# Antibody substitutions against a DUF2934 protein

A histidine sits in a loop just beyond a helix of the target, a DUF2934 domain-containing protein from Methylobacteriaceae. Both chains of the binder, an antibody Fv, meet at this residue.

Target: MSQDPCAACPVEPTISHAEIRERAYDLWDRNHRPVGYDLHFWVMAERELKAERRVAQTGRQVEMA

Starting Fv: VH: QVQLVQSGAEVKKPGSSVKVSCKASGGTLNKISTSWVRQAPGQGLEWMGWIIPVFRHTNYAQKFQGRVIITADESSNTAYMELNSLKSEDTAVYYCAKIRYSSSYYDEERGSRAFDIWGQGTMVTVSS VL: DIVLTQTPLSLPVSLGDQASISCRSSQSVVFSNGNTYLHWYLQKPGQSPKLLIYKVSNRASGVPDRFSGSGSGTDFTLKISRVEAEDLGVYFCSQESGNGRITFGAGTKLELK

Predicted structure:
Amino acid sequence: MSQDPCAACPVEPTISHAEIRERAYDLWDRNHRPVGYDLHFWVMAERELKAERRVAQTGRQVEMA
Amino acid sequence: QVQLVQSGAEVKKPGSSVKVSCKASGGTLNKISTSWVRQAPGQGLEWMGWIIPVFRHTNYAQKFQGRVIITADESSNTAYMELNSLKSEDTAVYYCAKIRYSSSYYDEERGSRAFDIWGQGTMVTVSS
Amino acid sequence: DIVLTQTPLSLPVSLGDQASISCRSSQSVVFSNGNTYLHWYLQKPGQSPKLLIYKVSNRASGVPDRFSGSGSGTDFTLKISRVEAEDLGVYFCSQESGNGRITFGAGTKLELK
């Protein structure tokens, strides 16, 4: 039994490596395919995907007073 | 909806430098490259270089290598183009331009690399 | 760098004419991924350039269907089936090469006879 409605709050979903790879490839390709930037685009892609999921979740979260 | 607003016209003497700004609004500058393109009066378009702002990674046209410096400031959402050792031939309108960015995987234009967004242009006059 | 040669440099027309503009590259502009980053822009007097056609043949959003692009390899063409007054201005082709560098053609001025 749960007295806390936040016990049903969604856990931040795991972002798959496949999703990150696809986004990173797209960003890298659009940015002229610079040599030596694979990890940079991976990190940028991961950050972008996490931010998108936070926006999707914001409508359900209540700001703590 | 991204808009690029550039700094005002400048009059310069030969041998000096100019730095033109390009501020993005309605979206962030930093994930997708910004290019600088110039146009001398009555002449065609000439690509000068681009920057990928988040990585401060640049590529310059061979003609401008050594004279142009393209930078970006993430906190002000602004790109800059500095051209040194100005000559009368550098009299031109200087444009910043960007490729359209969409996070939608299914956007048909997302892989185009075409300049879909242009600033209004900045006239730089170099006179002796 | 890849040179884009546009012909003609000036194209006088009457309204309602068909217009055809050529862009020829000094070497193949087919990118290693099979795409051809050959684009067309229109610059009207006193305005910034505006994207018209991207990747050879795709119309940008809001561009009327009287504009069409075609070509392959080194030889590319922009056609306007029925010229309207709003189409007057200077047309530029552009390309992006495999090293990320960009070049433009010299432009074609579409003007009334």

The histidine is H32. Target residues carry no prefix, while H: and L: mark the binder's heavy and light chains, each numbered sequentially. All structures and outcomes here come from computation, not measurement. Each design is compared with the baseline, the best sequence so far, initially the starting Fv.

## H:W50→L and H:R110→Y

If the binder undergoes H:W50→L and H:R110→Y, its complex is predicted to form far less readily. In the baseline, H:W50 of CDR-H2 rests against H32, while H:R110 of CDR-H3 forms a salt bridge with D26 and a backbone hydrogen bond to R30. Leucine offers less surface and tyrosine no charge. Either loss could matter, but the variant cannot be placed reliably.

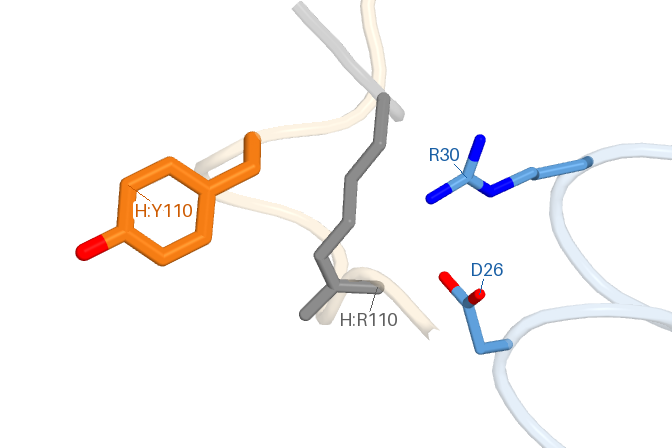
H:R110→Y is overlaid near D26 and R30, with the old side chain gray, the new one orange and target residues blue. Each close-up shows one of several predicted models, with close polar atoms joined by dashes; some don't hold up in repeat predictions, and the text doesn't count them.

## H:I32→V and L:Y37→F

The conservative pair H:I32→V and L:Y37→F leaves predicted binding about as it is. In CDR-H1, the shorter valine still reaches R30. In CDR-L1, phenylalanine loses tyrosine's glancing contact with D29. Both trims seem tolerated, but neither is kept.

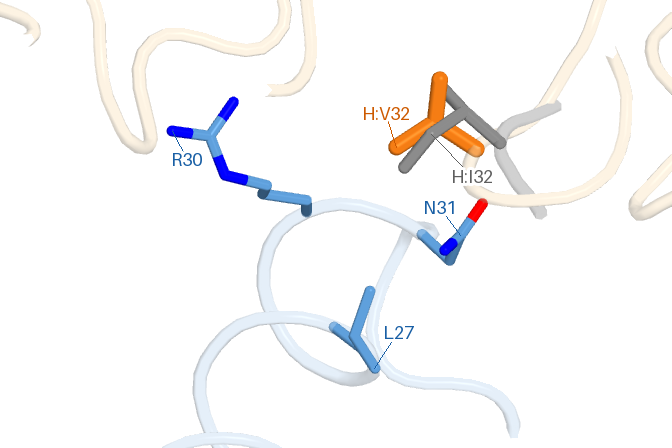
H:I32→V is shown with L27, R30 and N31.

## H:Y101→F and L:E96→L

The predicted outcome for H:Y101→F and L:E96→L, against the baseline, is a large loss. H:Y101 of CDR-H3 lies against L27, R30 and E48 and hydrogen-bonds to E48, while L:E96 of CDR-L3 hydrogen-bonds to H32. Both substitutions remove polar groups, which may explain why no dependable pose emerges.

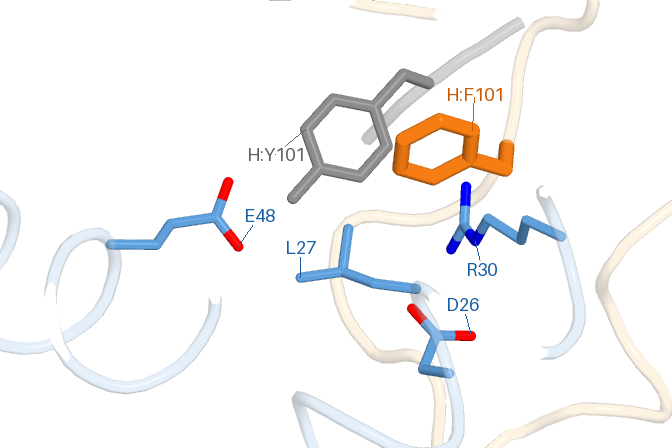
H:Y101→F is overlaid near L27, R30 and E48.

## H:I52→W and H:S103→F

With H:I52→W and H:S103→F, the complex is expected to form much less readily. H:I52 of CDR-H2 fits against N31 and P34, while H:S103 of CDR-H3 grazes R23 and E52. Either large ring might crowd the interface, though the variant's placement is too uncertain to tell.

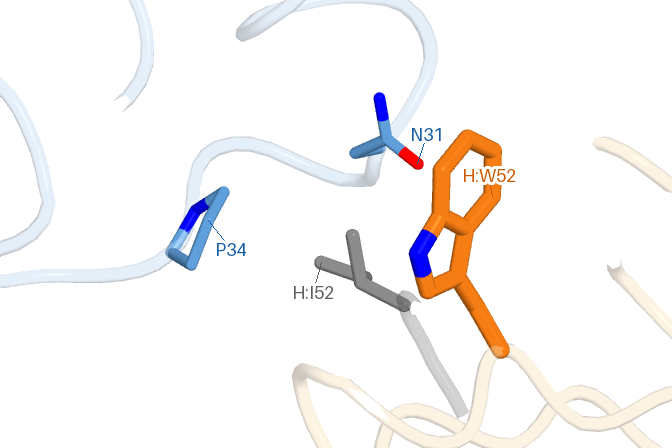
H:I52→W is shown with N31 and P34.

## H:R110→W

The single substitution H:R110→W greatly weakens predicted binding. Tryptophan cannot reproduce arginine's salt bridge with D26, and no convincing complex results. Together with the earlier tyrosine, this suggests that the position suits a flexible, positive side chain better than a ring, despite the like charge of nearby R30.

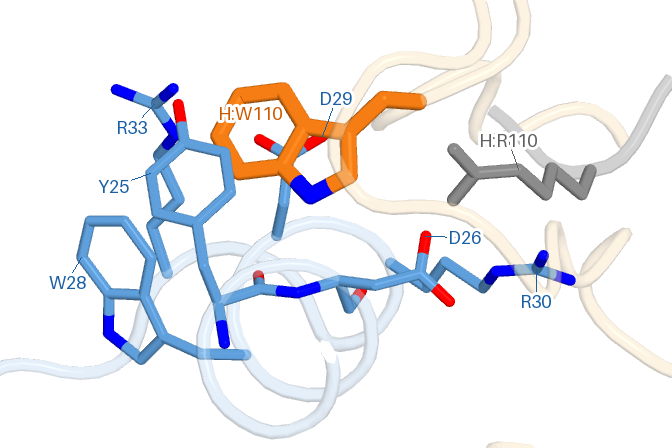
H:R110→W is overlaid near D26, D29 and R30.

## H:S33→T and H:S102→A

For H:S33→T and H:S102→A, the computed outcome is a large loss. H:S33 of CDR-H1 hydrogen-bonds to H32 and makes a backbone hydrogen bond to N31, while H:S102 of CDR-H3 makes one to R30. Threonine's added methyl or alanine's missing hydroxyl could disturb this network, but the new contacts are unresolved.

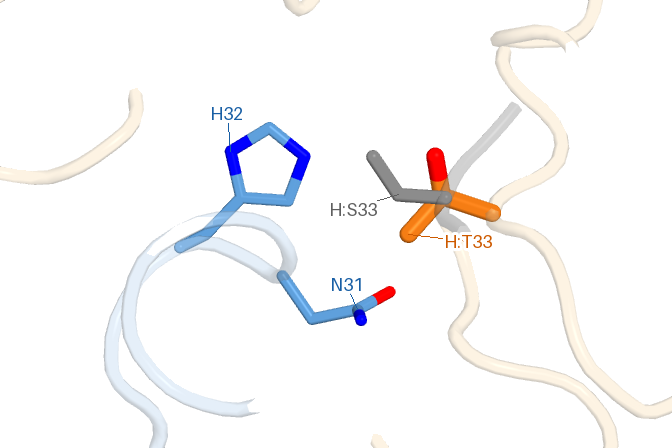
H:S33→T is shown with N31 and H32.

## H:Y101→W and L:F31→W

If the binder takes on H:Y101→W and L:F31→W, its complex is predicted to form about as readily. H:W101 keeps L27 and R30 but gives up E48, and L:W31 of CDR-L1 still covers R33. H:V54 gains contact with M44, perhaps offsetting the lost hydrogen bond to E48. The baseline stands.

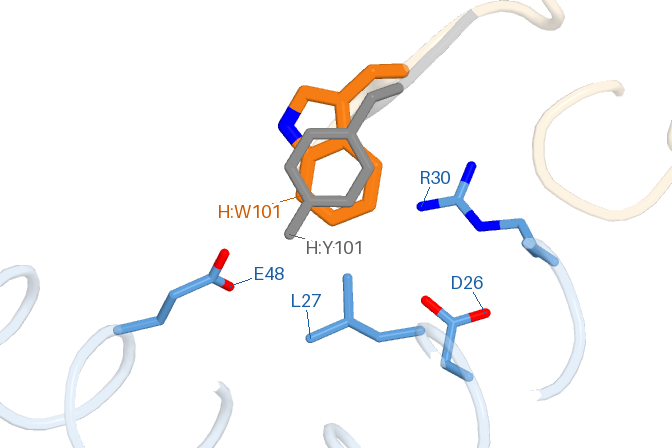
H:Y101→W is shown with L27, R30 and E48.

## H:S33→P and L:N33→Y

The CDR1 substitutions H:S33→P and L:N33→Y sharply weaken modelled binding and leave no trustworthy pose. Proline lacks both serine's hydroxyl and its backbone NH, so it plausibly disrupts the bonds to N31 and H32. L:N33 only brushes D29 and R33, but tyrosine's bulk there could also contribute.

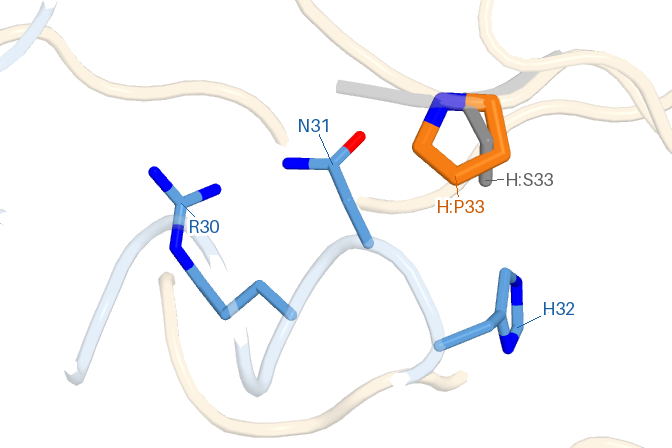
H:S33→P is shown with R30, N31 and H32.

## H:K31→Y

The predicted outcome for H:K31→Y, relative to the baseline, is a gain. This CDR-H1 lysine lies against M44 and E48 and forms a salt bridge with E48. Tyrosine gives up the charge but keeps the packing and the backbone hydrogen bond to N31, and its ring probably suits the nonpolar methionine better.

Elsewhere, H:S112 gains a backbone hydrogen bond to R30, L:N33 hydrogen-bonds to Y25 and L:Y37 settles against D29, while H:R110 loses its packing with R30. This design becomes the baseline.

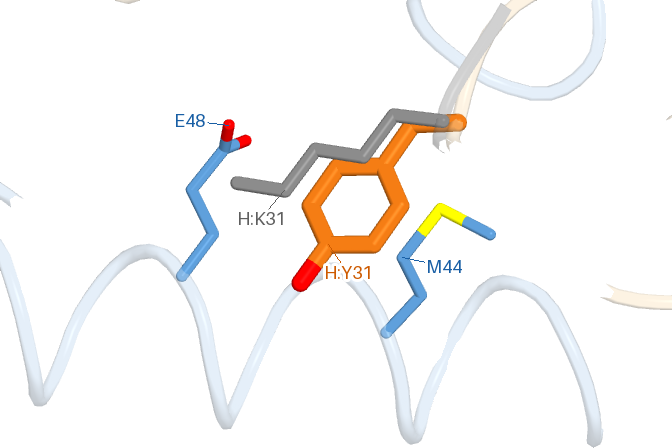
H:K31→Y is shown with M44 and E48.

## H:I32→L and L:S97→T

With H:I32→L and L:S97→T, the complex is expected to form less readily. Isoleucine rests on R30, whereas leucine only skims R30 and N31. In CDR-L3, threonine loses serine's backbone hydrogen bond to R33. The binder shifts and H:Y101 leaves L27 and R30, a cost that new bonds to H32 and D26 apparently do not repay.

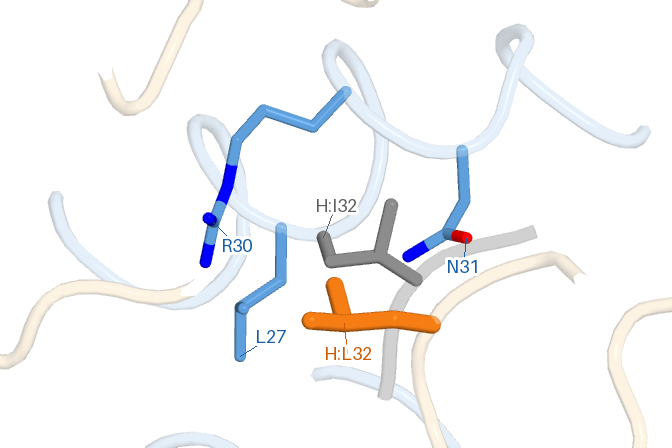
H:I32→L is shown with L27, R30 and N31.

## H:Y31→D and H:S103→Q

The polar pair H:Y31→D and H:S103→Q greatly weakens predicted binding. Aspartate removes the ring from M44 and would bring a negative charge near E48. Repulsion is plausible, but the pose is unreliable, and the longer glutamine near R23 and E52 may share responsibility.

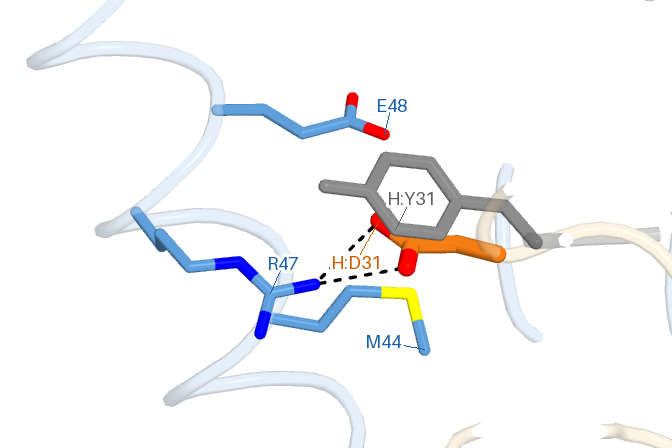
H:Y31→D is shown with M44, R47 and E48.

## H:Y31→I and L:E96→Q

Against the baseline, the computed outcome for H:Y31→I and L:E96→Q is a loss. Isoleucine keeps M44 and the bond to N31 and reaches L27 and F41, but leaves E48. Glutamine retains the hydrogen bond to H32 without glutamate's packing. Contacts with R30, Y25 and D29 that arrived with H:Y31 also vanish, so extra nonpolar contact seems insufficient in this pair.

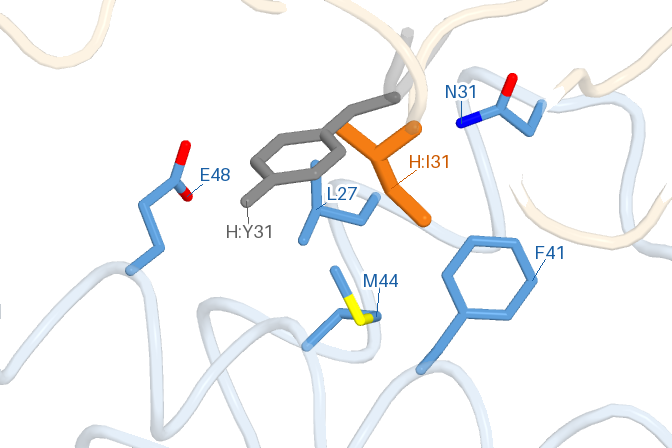
H:Y31→I is shown with L27, F41, M44 and E48.

## H:H57→L

If the binder undergoes H:H57→L, its complex is predicted to form about as readily. This CDR-H2 histidine touches and hydrogen-bonds to the target's Y37. Leucine keeps the contact and adds P34, while L:S97 loses its bond to R33. Nonpolar packing may compensate for the missing bonds, and the baseline is unchanged.

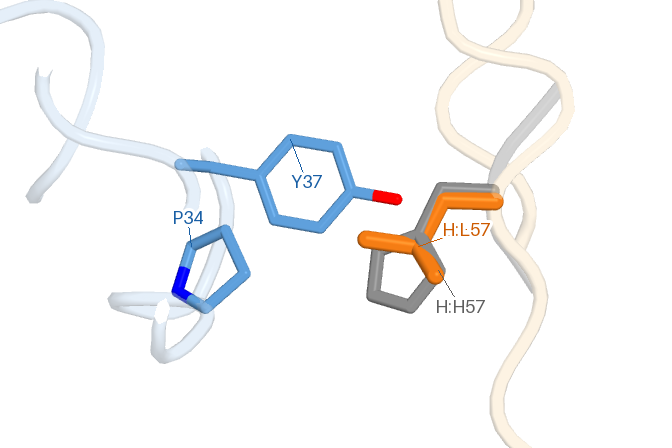
H:H57→L is shown with the target's P34 and Y37.

## H:I32→L

The isomer swap H:I32→L, on its own, weakens predicted binding. Leucine still meets R30, but the binder moves, losing hydrogen bonds from H:S112 to R30, L:N33 to Y25 and L:Y37 to D29. Since valine is tolerated in an earlier pair, branching at the β-carbon may help position this loop.

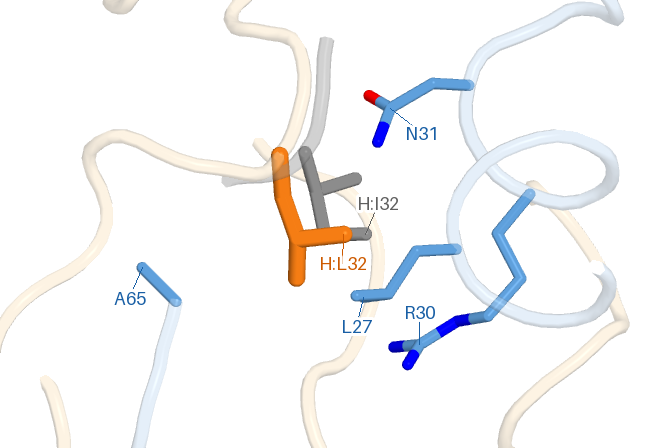
H:I32→L is shown with L27, R30, N31 and A65.

## H:R100→Y and H:E109→S

The predicted outcome for H:R100→Y and H:E109→S, compared with the baseline, is a gain. Their own contacts do not explain it: tyrosine loses arginine's backbone hydrogen bond to R30 and merely grazes that residue, while serine loses glutamate's faint contact with it.

Between them in CDR-H3, however, H:Y106 now lies against R23 and D26 and hydrogen-bonds to D26. One or both substitutions may favor a better-fitting loop shape. Both join H:Y31 in the baseline.

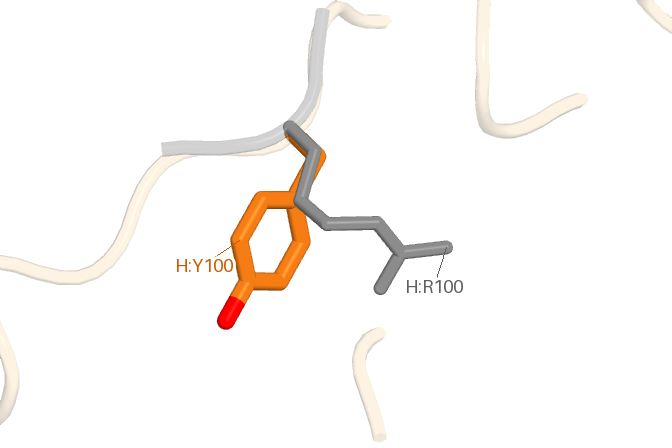
H:R100→Y is shown with no target residue close enough to draw.

## H:I32→L and H:H57→L

With H:I32→L and H:H57→L, the complex is expected to form less readily. H:L57 again exchanges a hydrogen bond to the target's Y37 for contact with P34. Heavy position 32 has little direct contact before or after, yet the pose changes, drawing H:I99 off R30 and H:Y101 off L27 and R30. The earlier single substitutions point to H:L32 as the likelier cause.

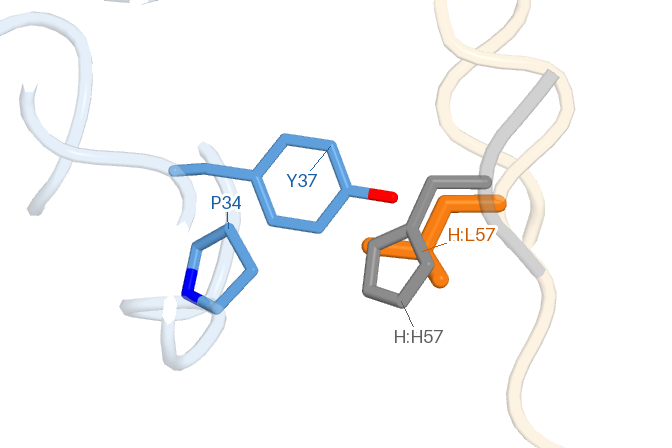
H:H57→L is shown with the target's P34 and Y37.

## H:G111→N

The CDR-H3 substitution H:G111→N greatly weakens modelled binding. Glycine scarcely reaches R30, and asparagine only skims D26, D29 and R30. The binder nevertheless shifts, parting H:Y101 and H:S103 from their packing against E48, and H:Y106 from R23. The loop may need glycine's small size or backbone freedom.

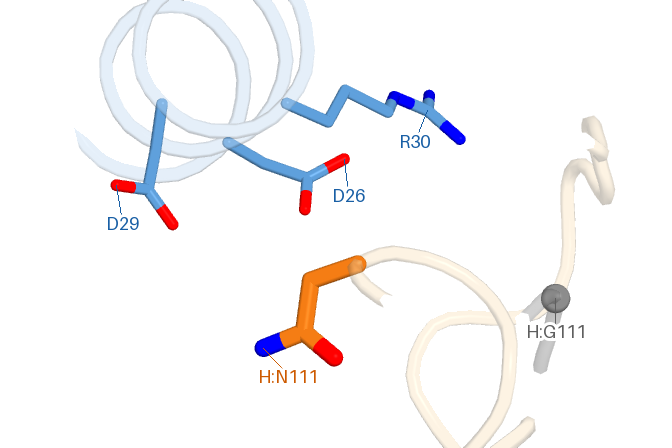
H:G111→N is overlaid near D26, D29 and R30.

## What the target wants

The best design carries H:K31→Y, H:R100→Y and H:E109→S. It is predicted to bind far better than the starting Fv, with moderate confidence in the modelled interface.

Final Fv: VH: QVQLVQSGAEVKKPGSSVKVSCKASGGTLNYISTSWVRQAPGQGLEWMGWIIPVFRHTNYAQKFQGRVIITADESSNTAYMELNSLKSEDTAVYYCAKIYYSSSYYDESRGSRAFDIWGQGTMVTVSS VL: DIVLTQTPLSLPVSLGDQASISCRSSQSVVFSNGNTYLHWYLQKPGQSPKLLIYKVSNRASGVPDRFSGSGSGTDFTLKISRVEAEDLGVYFCSQESGNGRITFGAGTKLELK

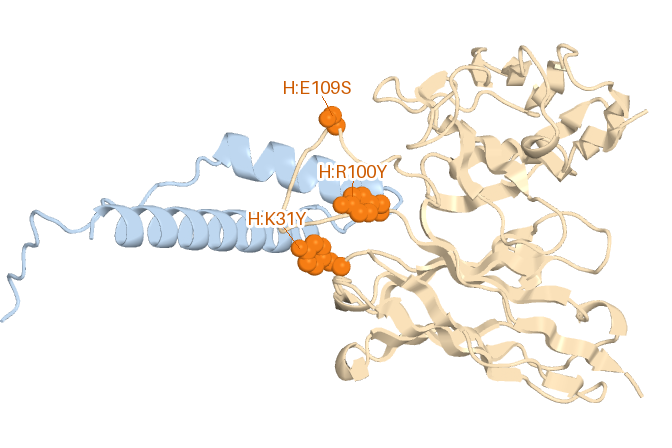
The final complex shows the target in pale blue, the binder in pale orange and the substituted side chains as orange spheres.

The predictions favor aromatic side chains along the target's helices. H:Y31 covers L27, M44 and E48, hydrogen-bonding to E48 in the final model. H:Y101 spans L27, R30 and E48, with tryptophan apparently tolerated there. H:F55 meets Y37, H40, F41 and M44, and H:Y106 meets R23 and D26, although neither is tested by substitution.

Around N31 and H32, they favor retaining the small, polar H:S33, the nonpolar H:W50 and H:I52, and the acidic L:E96, which also pairs with R33 in the final model. That evidence comes only from paired substitutions. H:H57 accepts leucine. Near D26 and D29, positive charge appears useful: H:R113 forms salt bridges with both, and arginine outperforms tryptophan at heavy position 110.

Loop shape seems to matter too, since the predictions favor H:Y100 with H:S109, a β-branched residue at heavy position 32 and glycine at 111. They disfavor H:I32→L, H:G111→N and a ring in place of H:R110 and, less certainly, an acid facing E48 or added bulk at H:S103.